Biochemist: How does a binder cover a site where greasy patches lie among charged side chains and exposed loop backbone? The target is an archaeal NADH-quinone oxidoreductase subunit C.

Its sequence is: MKLDELKNKFGDKIEVSEDKFGEKWVRVPVDSLVDLLAFLKEQGFDHLSTITGVDTGEEILLMYHLVKFDDKGSDSVNVATKVNRDDSLASSILEVYPSALVYEREVYDLLGVKFEGHKGLKRILLPDDLPEGYHPLRKDFDPKKFEAV

The starting minibinder, of 71 residues, is: ENKLEAEKTEVESEKDGITTYEILVFLKWKGHWYVFYERELYEEGRLIGVENRYFNPKTKKFYFTKPFIER

This is the structural model for those sequences.
Amino acid sequence: MKLDELKNKFGDKIEVSEDKFGEKWVRVPVDSLVDLLAFLKEQGFDHLSTITGVDTGEEILLMYHLVKFDDKGSDSVNVATKVNRDDSLASSILEVYPSALVYEREVYDLLGVKFEGHKGLKRILLPDDLPEGYHPLRKDFDPKKFEAV
Amino acid sequence: ENKLEAEKTEVESEKDGITTYEILVFLKWKGHWYVFYERELYEEGRLIGVENRYFNPKTKKFYFTKPFIER
Repeated sequence: MKLDELKNKFGDKIEVSEDKFGEKWVRVPVDSLVDLLAFLKEQGFDHLSTITGVDTGEEILLMYHLVKFDDKGSDSVNVATKVNRDDSLASSILEVYPSALVYEREVYDLLGVKFEGHKGLKRILLPDDLPEGYHPLRKDFDPKKFEAV
Repeated sequence: ENKLEAEKTEVESEKDGITTYEILVFLKWKGHWYVFYERELYEEGRLIGVENRYFNPKTKKFYFTKPFIER
């Protein structure tokens, strides 16, 4: 990953770090997420391994796990962004990574995050005929509120 | 109408400055159980790891994401 070019393009909008296992992390505001991912794809990060969403109780973190393969092995980078818990909206990244189709549906199921531009966004883990509004991994999910339907 | 049966268990623990939250949700809908599990690791209030697993009653297999730790 060319950190100088990344910093030139995104400047102080991003925070770059490395964890104790040598994995690289880039934190980015949600409104710059697609531009950042498009840049990383141009740098050869062609593979999206998965999308992870976590409701921390204060915000929902979205994490995009990217891999670049070459003749000598692989390089990885993890891109993190946050969305509000009350209006959980991000732009879909399908135009950059078509493989995100399934991963965005998983995050929608579990946390209720909507992905603008993801046409036909629908459940993949939960039963199709379950009433709307159930997102079991949200911190505010209360099974007792849904039993009386 | 069909009734959703659901149960949520949350467990918090702390060891060596790492706070672990575990969330387990059982949903029963039309005779099938759906199980969602998540473990979150925090250090100084910052998320540093997450693992989740989902049970599919039709395949009887767990699906999971890869754990990670952010410094």

Structural biologist: It has to bury nonpolar surface while giving polar groups a partner or access to water. All the structures and outcomes here are computed predictions, untested by experiment.

Biochemist: Substituted residues are always the binder's, and their contact partners the target's. Ile23 rests on target Leu137. Is Ile23→Lys predicted to make a worse binder than our baseline, the starting design?

Structural biologist: Yes, a worse one. Lys23 keeps that contact and hydrogen-bonds to the backbone of Leu137 and Arg138, but binder Lys8 loses its bonds to the backbone of Arg138 and Lys139. The lysines may compete for one loop.

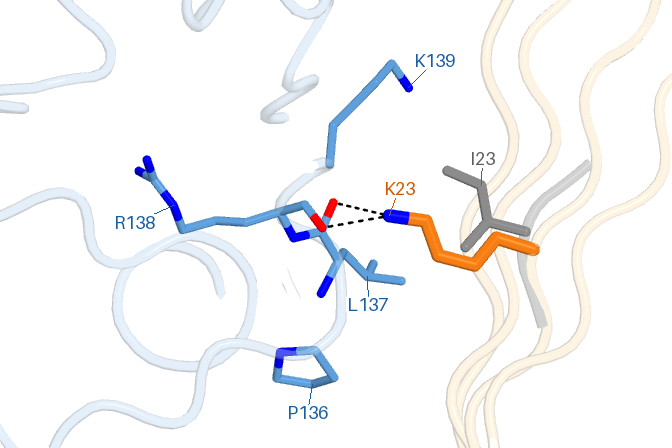
Ile23→Lys near target Leu137 and Arg138, with the old side chain gray, the new one orange and target residues blue. These views use one predicted model apiece and draw its polar contacts as dashes; some don't hold up in repeat predictions, and the text doesn't count them.

Biochemist: Binder Val25 touches Pro136 and Phe141, Glu40 touches Val54 and pairs with Lys139, and Phe68 meets Trp25 and Met63. Is Val25→Ala + Glu40→Leu + Phe68→Leu expected to bind less well?

Structural biologist: Yes, far less well. Ala25 only grazes Pro136, Leu40 keeps Val54 without the salt bridge, and Leu68 meets Trp25 and His65. Binder Lys8 also lets go of Phe141. Poorer packing against that loop is a plausible cause, though the substitutions aren't separated.

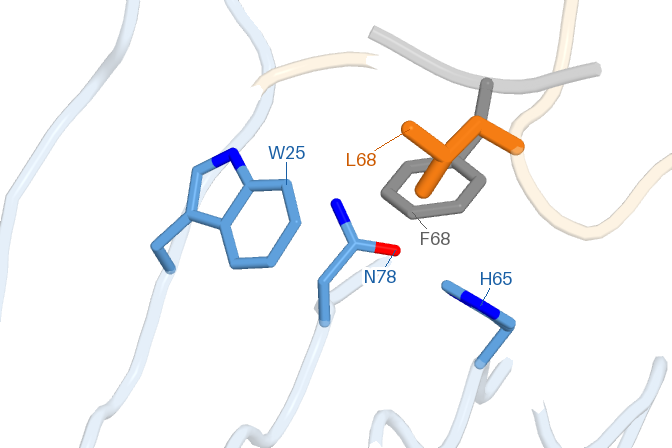
Phe68→Leu near target Trp25 and His65, with the old binder laid onto the new pose.

Biochemist: Binder Glu70 lies against Trp25 and pairs with Arg27. Changing it along with the residues on target Leu137 and Val54 gives Ile23→Lys + Glu40→Met + Glu70→Lys. Would binding be unaffected?

Structural biologist: No, predicted binding drops. Met40 retains Val54 and Lys70 merely brushes Phe21, so the salt bridges to Lys139 and Arg27 disappear. Lys23 bonds to Leu137's backbone while binder Lys8 again loses backbone bonds. Any of these losses could contribute.

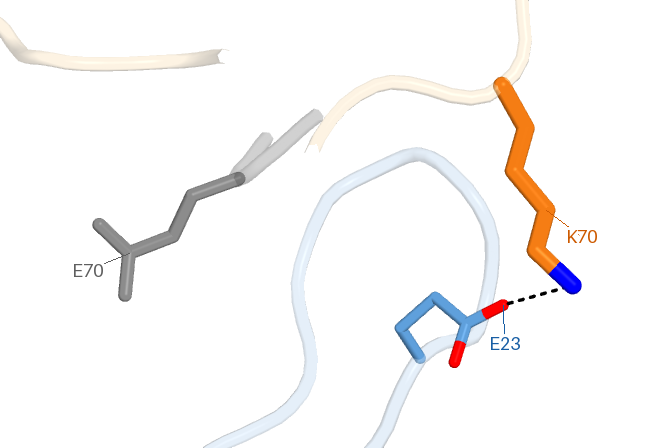
Glu70→Lys near target Glu23, with the old binder laid onto the new pose.

Biochemist: Binder Tyr42 hardly reaches Val54 and Thr56, while Tyr63 and Pro67, in the fifth strand, have no steady partners. What affinity change is expected for Tyr42→Trp + Tyr63→Arg + Pro67→Val?

Structural biologist: A large increase, making this the baseline. Trp42 settles on Thr56. Arg63 forms a salt bridge with Glu106, hydrogen-bonds to Thr50 and lies against Tyr103. Val67 meets Trp25, Thr52 and His65, and binder Tyr54 gains a hydrogen bond to Glu106. Charge pairing, added packing and valine's preference for strands may all help, but the credit belongs to the set.

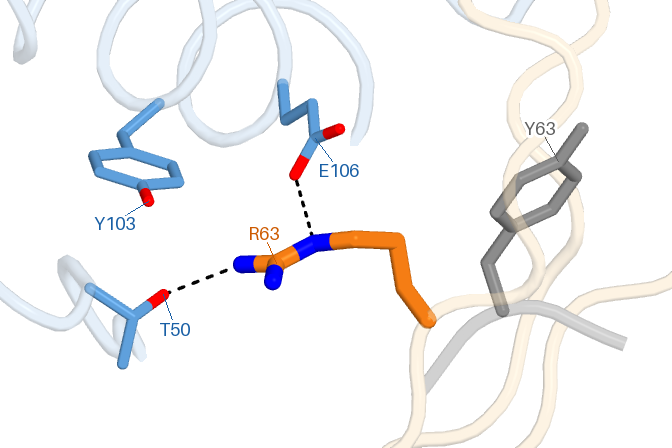
Tyr63→Arg with target Thr50, Tyr103 and Glu106.

Biochemist: Binder Lys30 pairs with Asp129 and Glu40 with Lys139, while Glu40 and Leu47 both touch Val54. Does Lys30→Gly + Glu40→Arg + Leu47→Gln make a worse binder than the new baseline?

Structural biologist: Yes, much worse in the prediction, and the pose shifts. Gly30 has no steady contact, Arg40 stays on Val54, and Gln47 moves to Met63. Both salt bridges vanish, as does binder Glu38's to Lys139. A positive charge near that lysine may compound the losses.

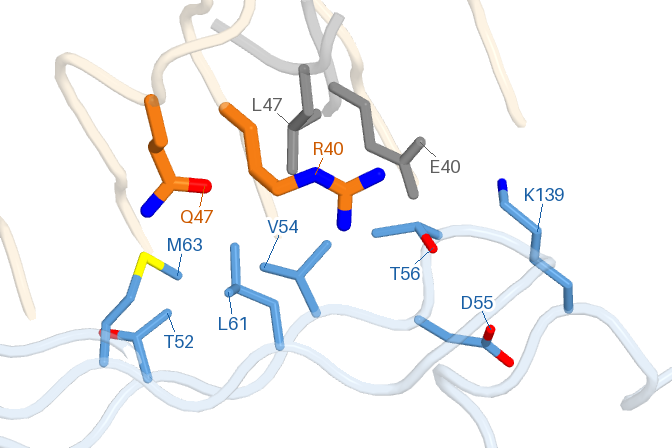
Glu40→Arg + Leu47→Gln around target Val54, Met63 and Lys139.

Biochemist: Binder Trp29 covers Pro127, Asp129, Leu130 and Pro131, Pro57 touches Leu125, and Val67 meets Trp25, Thr52 and His65. Is Trp29→Tyr + Pro57→Tyr + Val67→Gln predicted to bind less well?

Structural biologist: Yes, less well. Tyr29 preserves a hydrogen bond to Asp129 but misses Pro131, and Gln67 keeps only His65. Tyr57 spreads from Leu125 to Pro127, which apparently cannot make up for the nonpolar packing lost elsewhere.

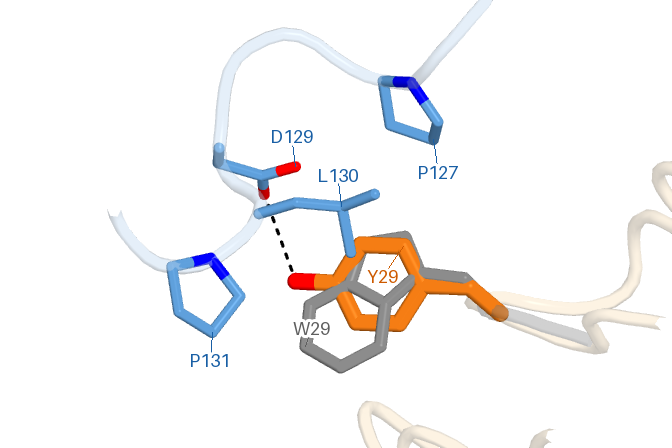
Trp29→Tyr beside target Pro127, Asp129, Leu130 and Pro131.

Biochemist: Binder Glu70, in a loop, now touches Asp19 and holds Arg27 by both a salt bridge and a backbone hydrogen bond. Would Glu70→Pro leave binding unaffected?

Structural biologist: No, predicted binding rises, and Pro70 joins the baseline. It gives up the salt bridge but keeps the backbone bond and nestles against Glu18, Asp19 and Trp25. The ring may steady the binder's tail, and removing a negative charge beside two acidic residues could also help.

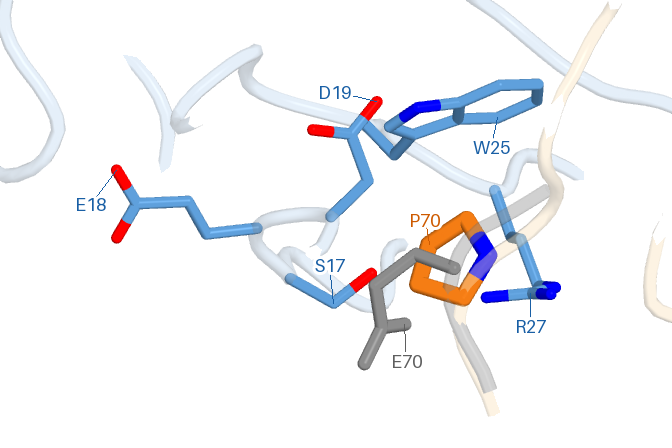
Glu70→Pro among target Glu18, Asp19, Trp25 and Arg27.

Biochemist: Binder Glu7 grazes Pro143, Leu27 grazes Leu126 and Phe141, and Phe36 sits among Leu110, Leu125, Leu126, Pro136 and Leu137. What is the expected affinity change for Glu7→Lys + Leu27→Phe + Phe36→Tyr?

Structural biologist: A decrease. Lys7 stays peripheral, Phe27 reaches Leu126, Pro127, Leu130 and Tyr134, and Tyr36 adds a hydrogen bond to Leu125's backbone. However, binder Trp29 loses Pro131 and Ala6 loses Pro143. Extra bulk may displace neighbors, or burying a hydroxyl may cost more than its bond repays.

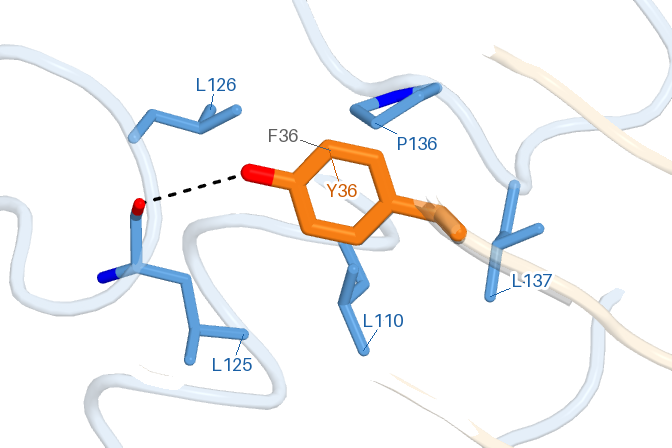
Phe36→Tyr among target Leu110, Leu125, Leu126, Pro136 and Leu137.

Biochemist: Binder Phe68 now lies against Lys20 and Phe21, with Leu27 skimming Leu126 and Glu40 paired to Lys139. Does Leu27→Ile + Glu40→Leu + Phe68→Asp make a worse binder?

Structural biologist: No, its modelled binding is about the same, so the baseline stays. Ile27 contacts Leu126 and Tyr134, Leu40 keeps Val54, and Asp68 keeps Phe21. New packing might offset the lost salt bridges to Lys139, or these positions may simply be tolerant.

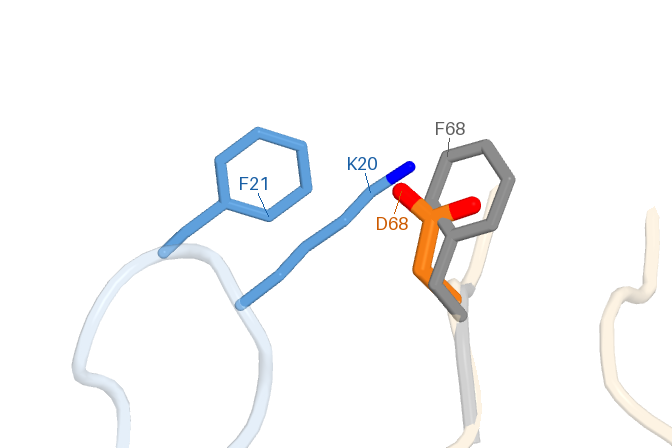
Phe68→Asp beside target Lys20 and Phe21.

Biochemist: Binder Ile69 rests on Trp25 and Met63. Is the Ile69→Glu variant predicted to bind less well?

Structural biologist: Yes, less well. Glu69 keeps Trp25 and gains a salt bridge to Arg27, but leaves Met63, and binder Lys58 loses its pairing with Asp128. An ion pair seems a poor exchange for nonpolar cover on this part of the target's sheet.

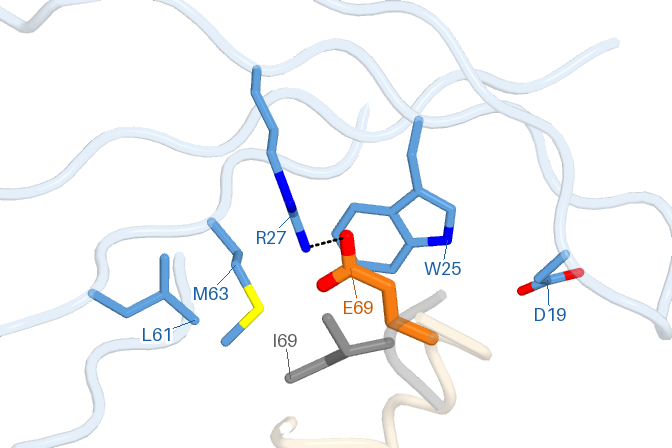
Ile69→Glu with target Trp25, Arg27 and Met63.

Biochemist: Binder Pro70 touches Glu18, Asp19 and Trp25. Would Pro70→Ile leave binding unchanged?

Structural biologist: No, computed binding falls. Ile70 retains those partners and the backbone bond to Arg27, and even adds Ser17, so the contacts don't explain it. Proline's backbone restraint may be what matters.

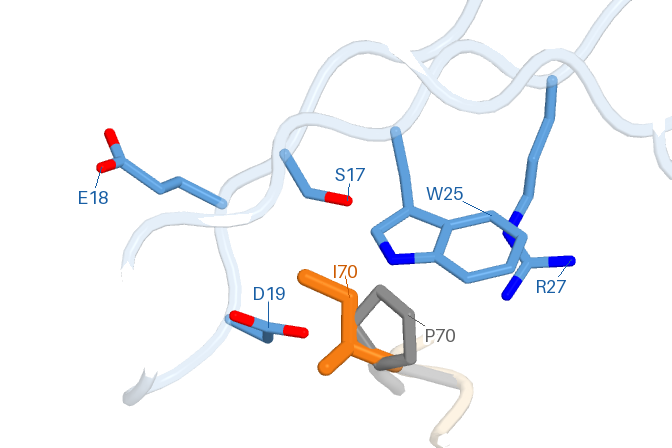
Pro70→Ile among target Ser17, Glu18, Asp19, Trp25 and Arg27.

Biochemist: Binder Tyr54 hydrogen-bonds to Glu106 and touches Leu110 and Leu125. Val67 meets Trp25 and His65, and Phe68 meets Lys20 and Phe21. What affinity change is expected from Tyr54→Ala + Val67→Ile + Phe68→Met?

Structural biologist: None to speak of. Ala54 keeps only Leu125 and Met68 only Phe21, while Ile67 adds Met63. Binder Asn56 trades its bond to Glu106 for the backbone of Ile124 and Leu125. Gains and losses may cancel.

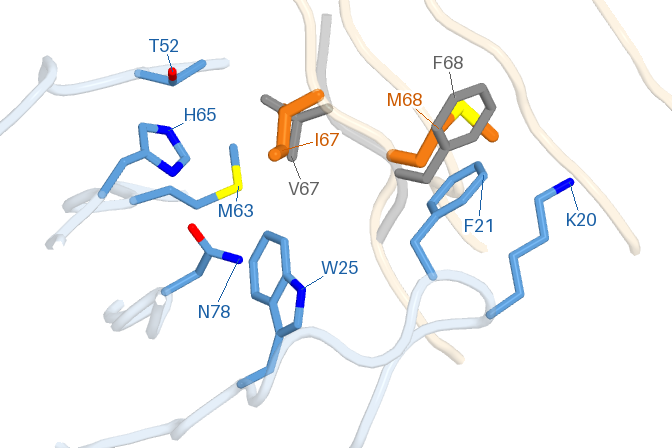
Val67→Ile + Phe68→Met near target Phe21, Trp25, Met63 and His65.

Biochemist: Does Phe68→Asp alone, removing the ring from target Lys20 and Phe21, loosen the binder's hold?

Structural biologist: No, the predicted hold is essentially unaffected. Asp68 touches both and forms a salt bridge with Lys20, although binder Ile69 loses Trp25. An aromatic ring appears unnecessary at position 68.

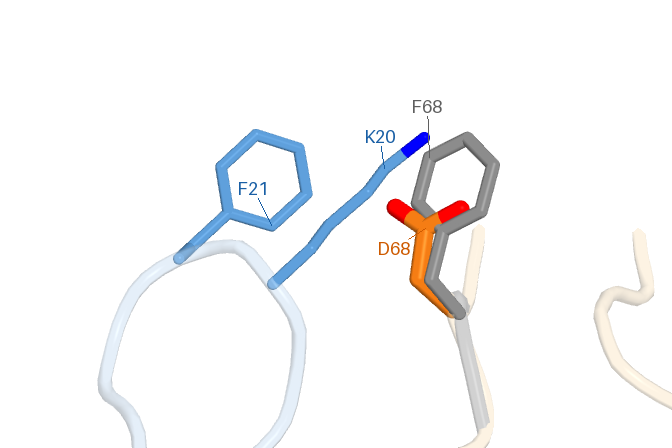
Phe68→Asp with target Lys20 and Phe21.

Biochemist: Binder Glu40 still touches Val54 and pairs with Lys139. Is Glu40→Leu by itself expected to make a worse binder?

Structural biologist: No, about the same. Leu40 stays on Val54, while Lys139 loses its salt bridges to binder positions 38 and 40. Those pairs probably contribute little overall, perhaps because water competes for them.

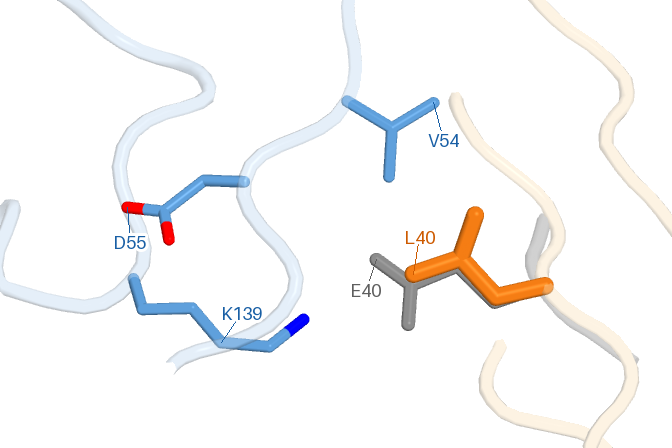
Glu40→Leu near target Val54, Asp55 and Lys139.

Biochemist: Binder Thr65 scarcely reaches Thr50 and Thr52. Does the Thr65→Gln variant bind less well than the baseline?

Structural biologist: No, it is predicted to bind just as well. Gln65 contacts both, hydrogen-bonding to Thr50 and the backbone of Ile51. Those bonds may only repay the cost of stripping water from the amide.

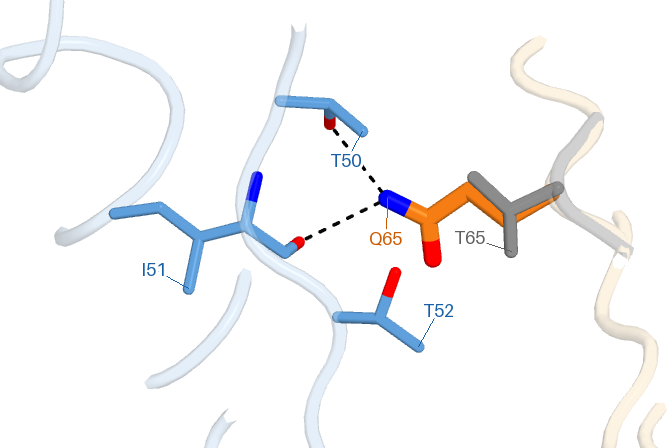
Thr65→Gln beside target Thr50, Ile51 and Thr52.

Biochemist: Binder Leu27 only skims Leu126 and Phe141. Would Leu27→Ile alone leave predicted binding unaffected?

Structural biologist: Yes, essentially. Ile27 and binder Tyr34 both settle against Leu126, while contacts elsewhere slip, including binder Lys58's salt bridge with Asp128. Either aliphatic isomer seems adequate here.

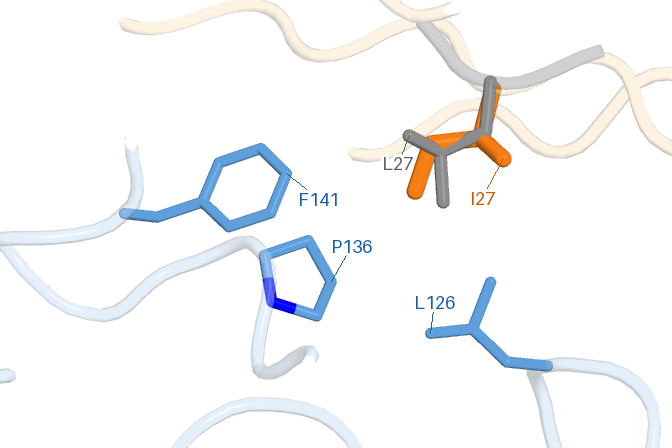
Leu27→Ile near target Leu126, Pro136 and Phe141.

Biochemist: Binder Glu44 sits in a loop without a lasting target contact. What is the expected affinity change for Glu44→Asp?

Structural biologist: Nothing appreciable. Asp44 also finds no partner, and shortening a side chain away from the interface while keeping its charge presumably matters little.

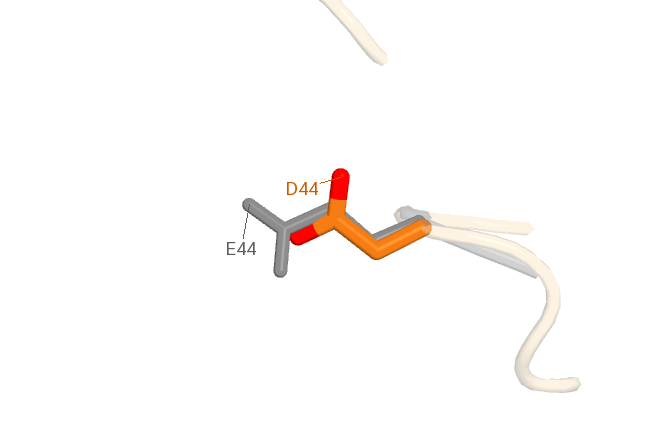
Glu44→Asp, with no target residue close enough to draw.

Biochemist: Binder Thr59, in another loop, leans on Val102. Does Thr59→Ile reduce the binder's hold?

Structural biologist: No, the modelled hold is much the same. Ile59 only brushes Val102 and Glu106, so its extra nonpolar surface probably goes unused.

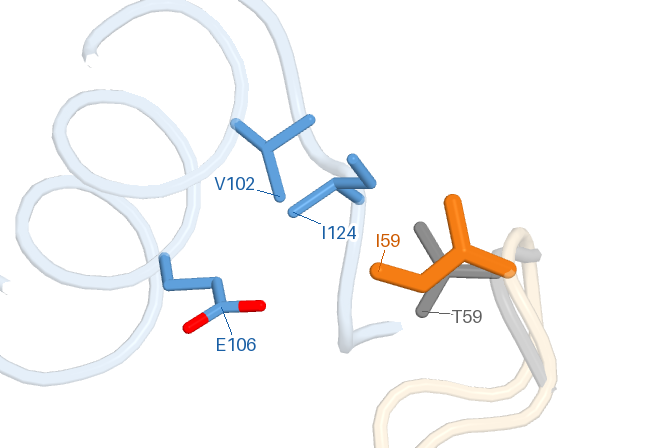
Thr59→Ile near target Val102, Glu106 and Ile124.

Biochemist: Which design comes out best overall?

Structural biologist: The one carrying Tyr42→Trp + Tyr63→Arg + Pro67→Val + Glu70→Pro, with none of the neutral substitutions carried forward. It is predicted to bind far better than the start, and its interface is modelled with confidence.

Its sequence is: ENKLEAEKTEVESEKDGITTYEILVFLKWKGHWYVFYERELWEEGRLIGVENRYFNPKTKKFRFTKVFIPR

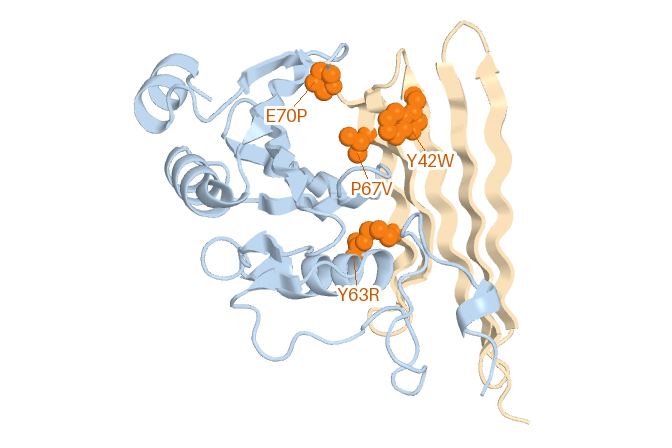
The final complex, with the target pale blue, the binder pale orange and the side chains that differ from the start as orange spheres.

Biochemist: So what does this target want from a binder?

Structural biologist: The predictions favor nonpolar cover in two regions. Around the target's loops from Leu125 to Phe141, binder Val25, Trp29 and Phe36 supply packing, while Lys8 bonds to exposed backbone. On the target's sheet around Trp25, they favor branched nonpolar side chains at binder positions 67 and 69, followed by proline at 70. They also favor binder Arg63 against Glu106 and Trp42 on Thr56. Among these, only positions 69 and 70 have support from single substitutions, and the rest is inferred from combinations or contacts.

Binder position 27 accepts leucine or isoleucine, 40 glutamate or leucine, and 68 phenylalanine or aspartate. The predictions disfavor lysine at 23, glutamate at 69 and isoleucine in place of Pro70. They also disfavor the combinations that shrink Val25 or Trp29, enlarge Leu27 and Phe36, or put arginine at 40 while replacing Lys30 and Leu47. An added hydrogen bond or salt bridge is no guarantee of better predicted binding, especially when it costs existing packing.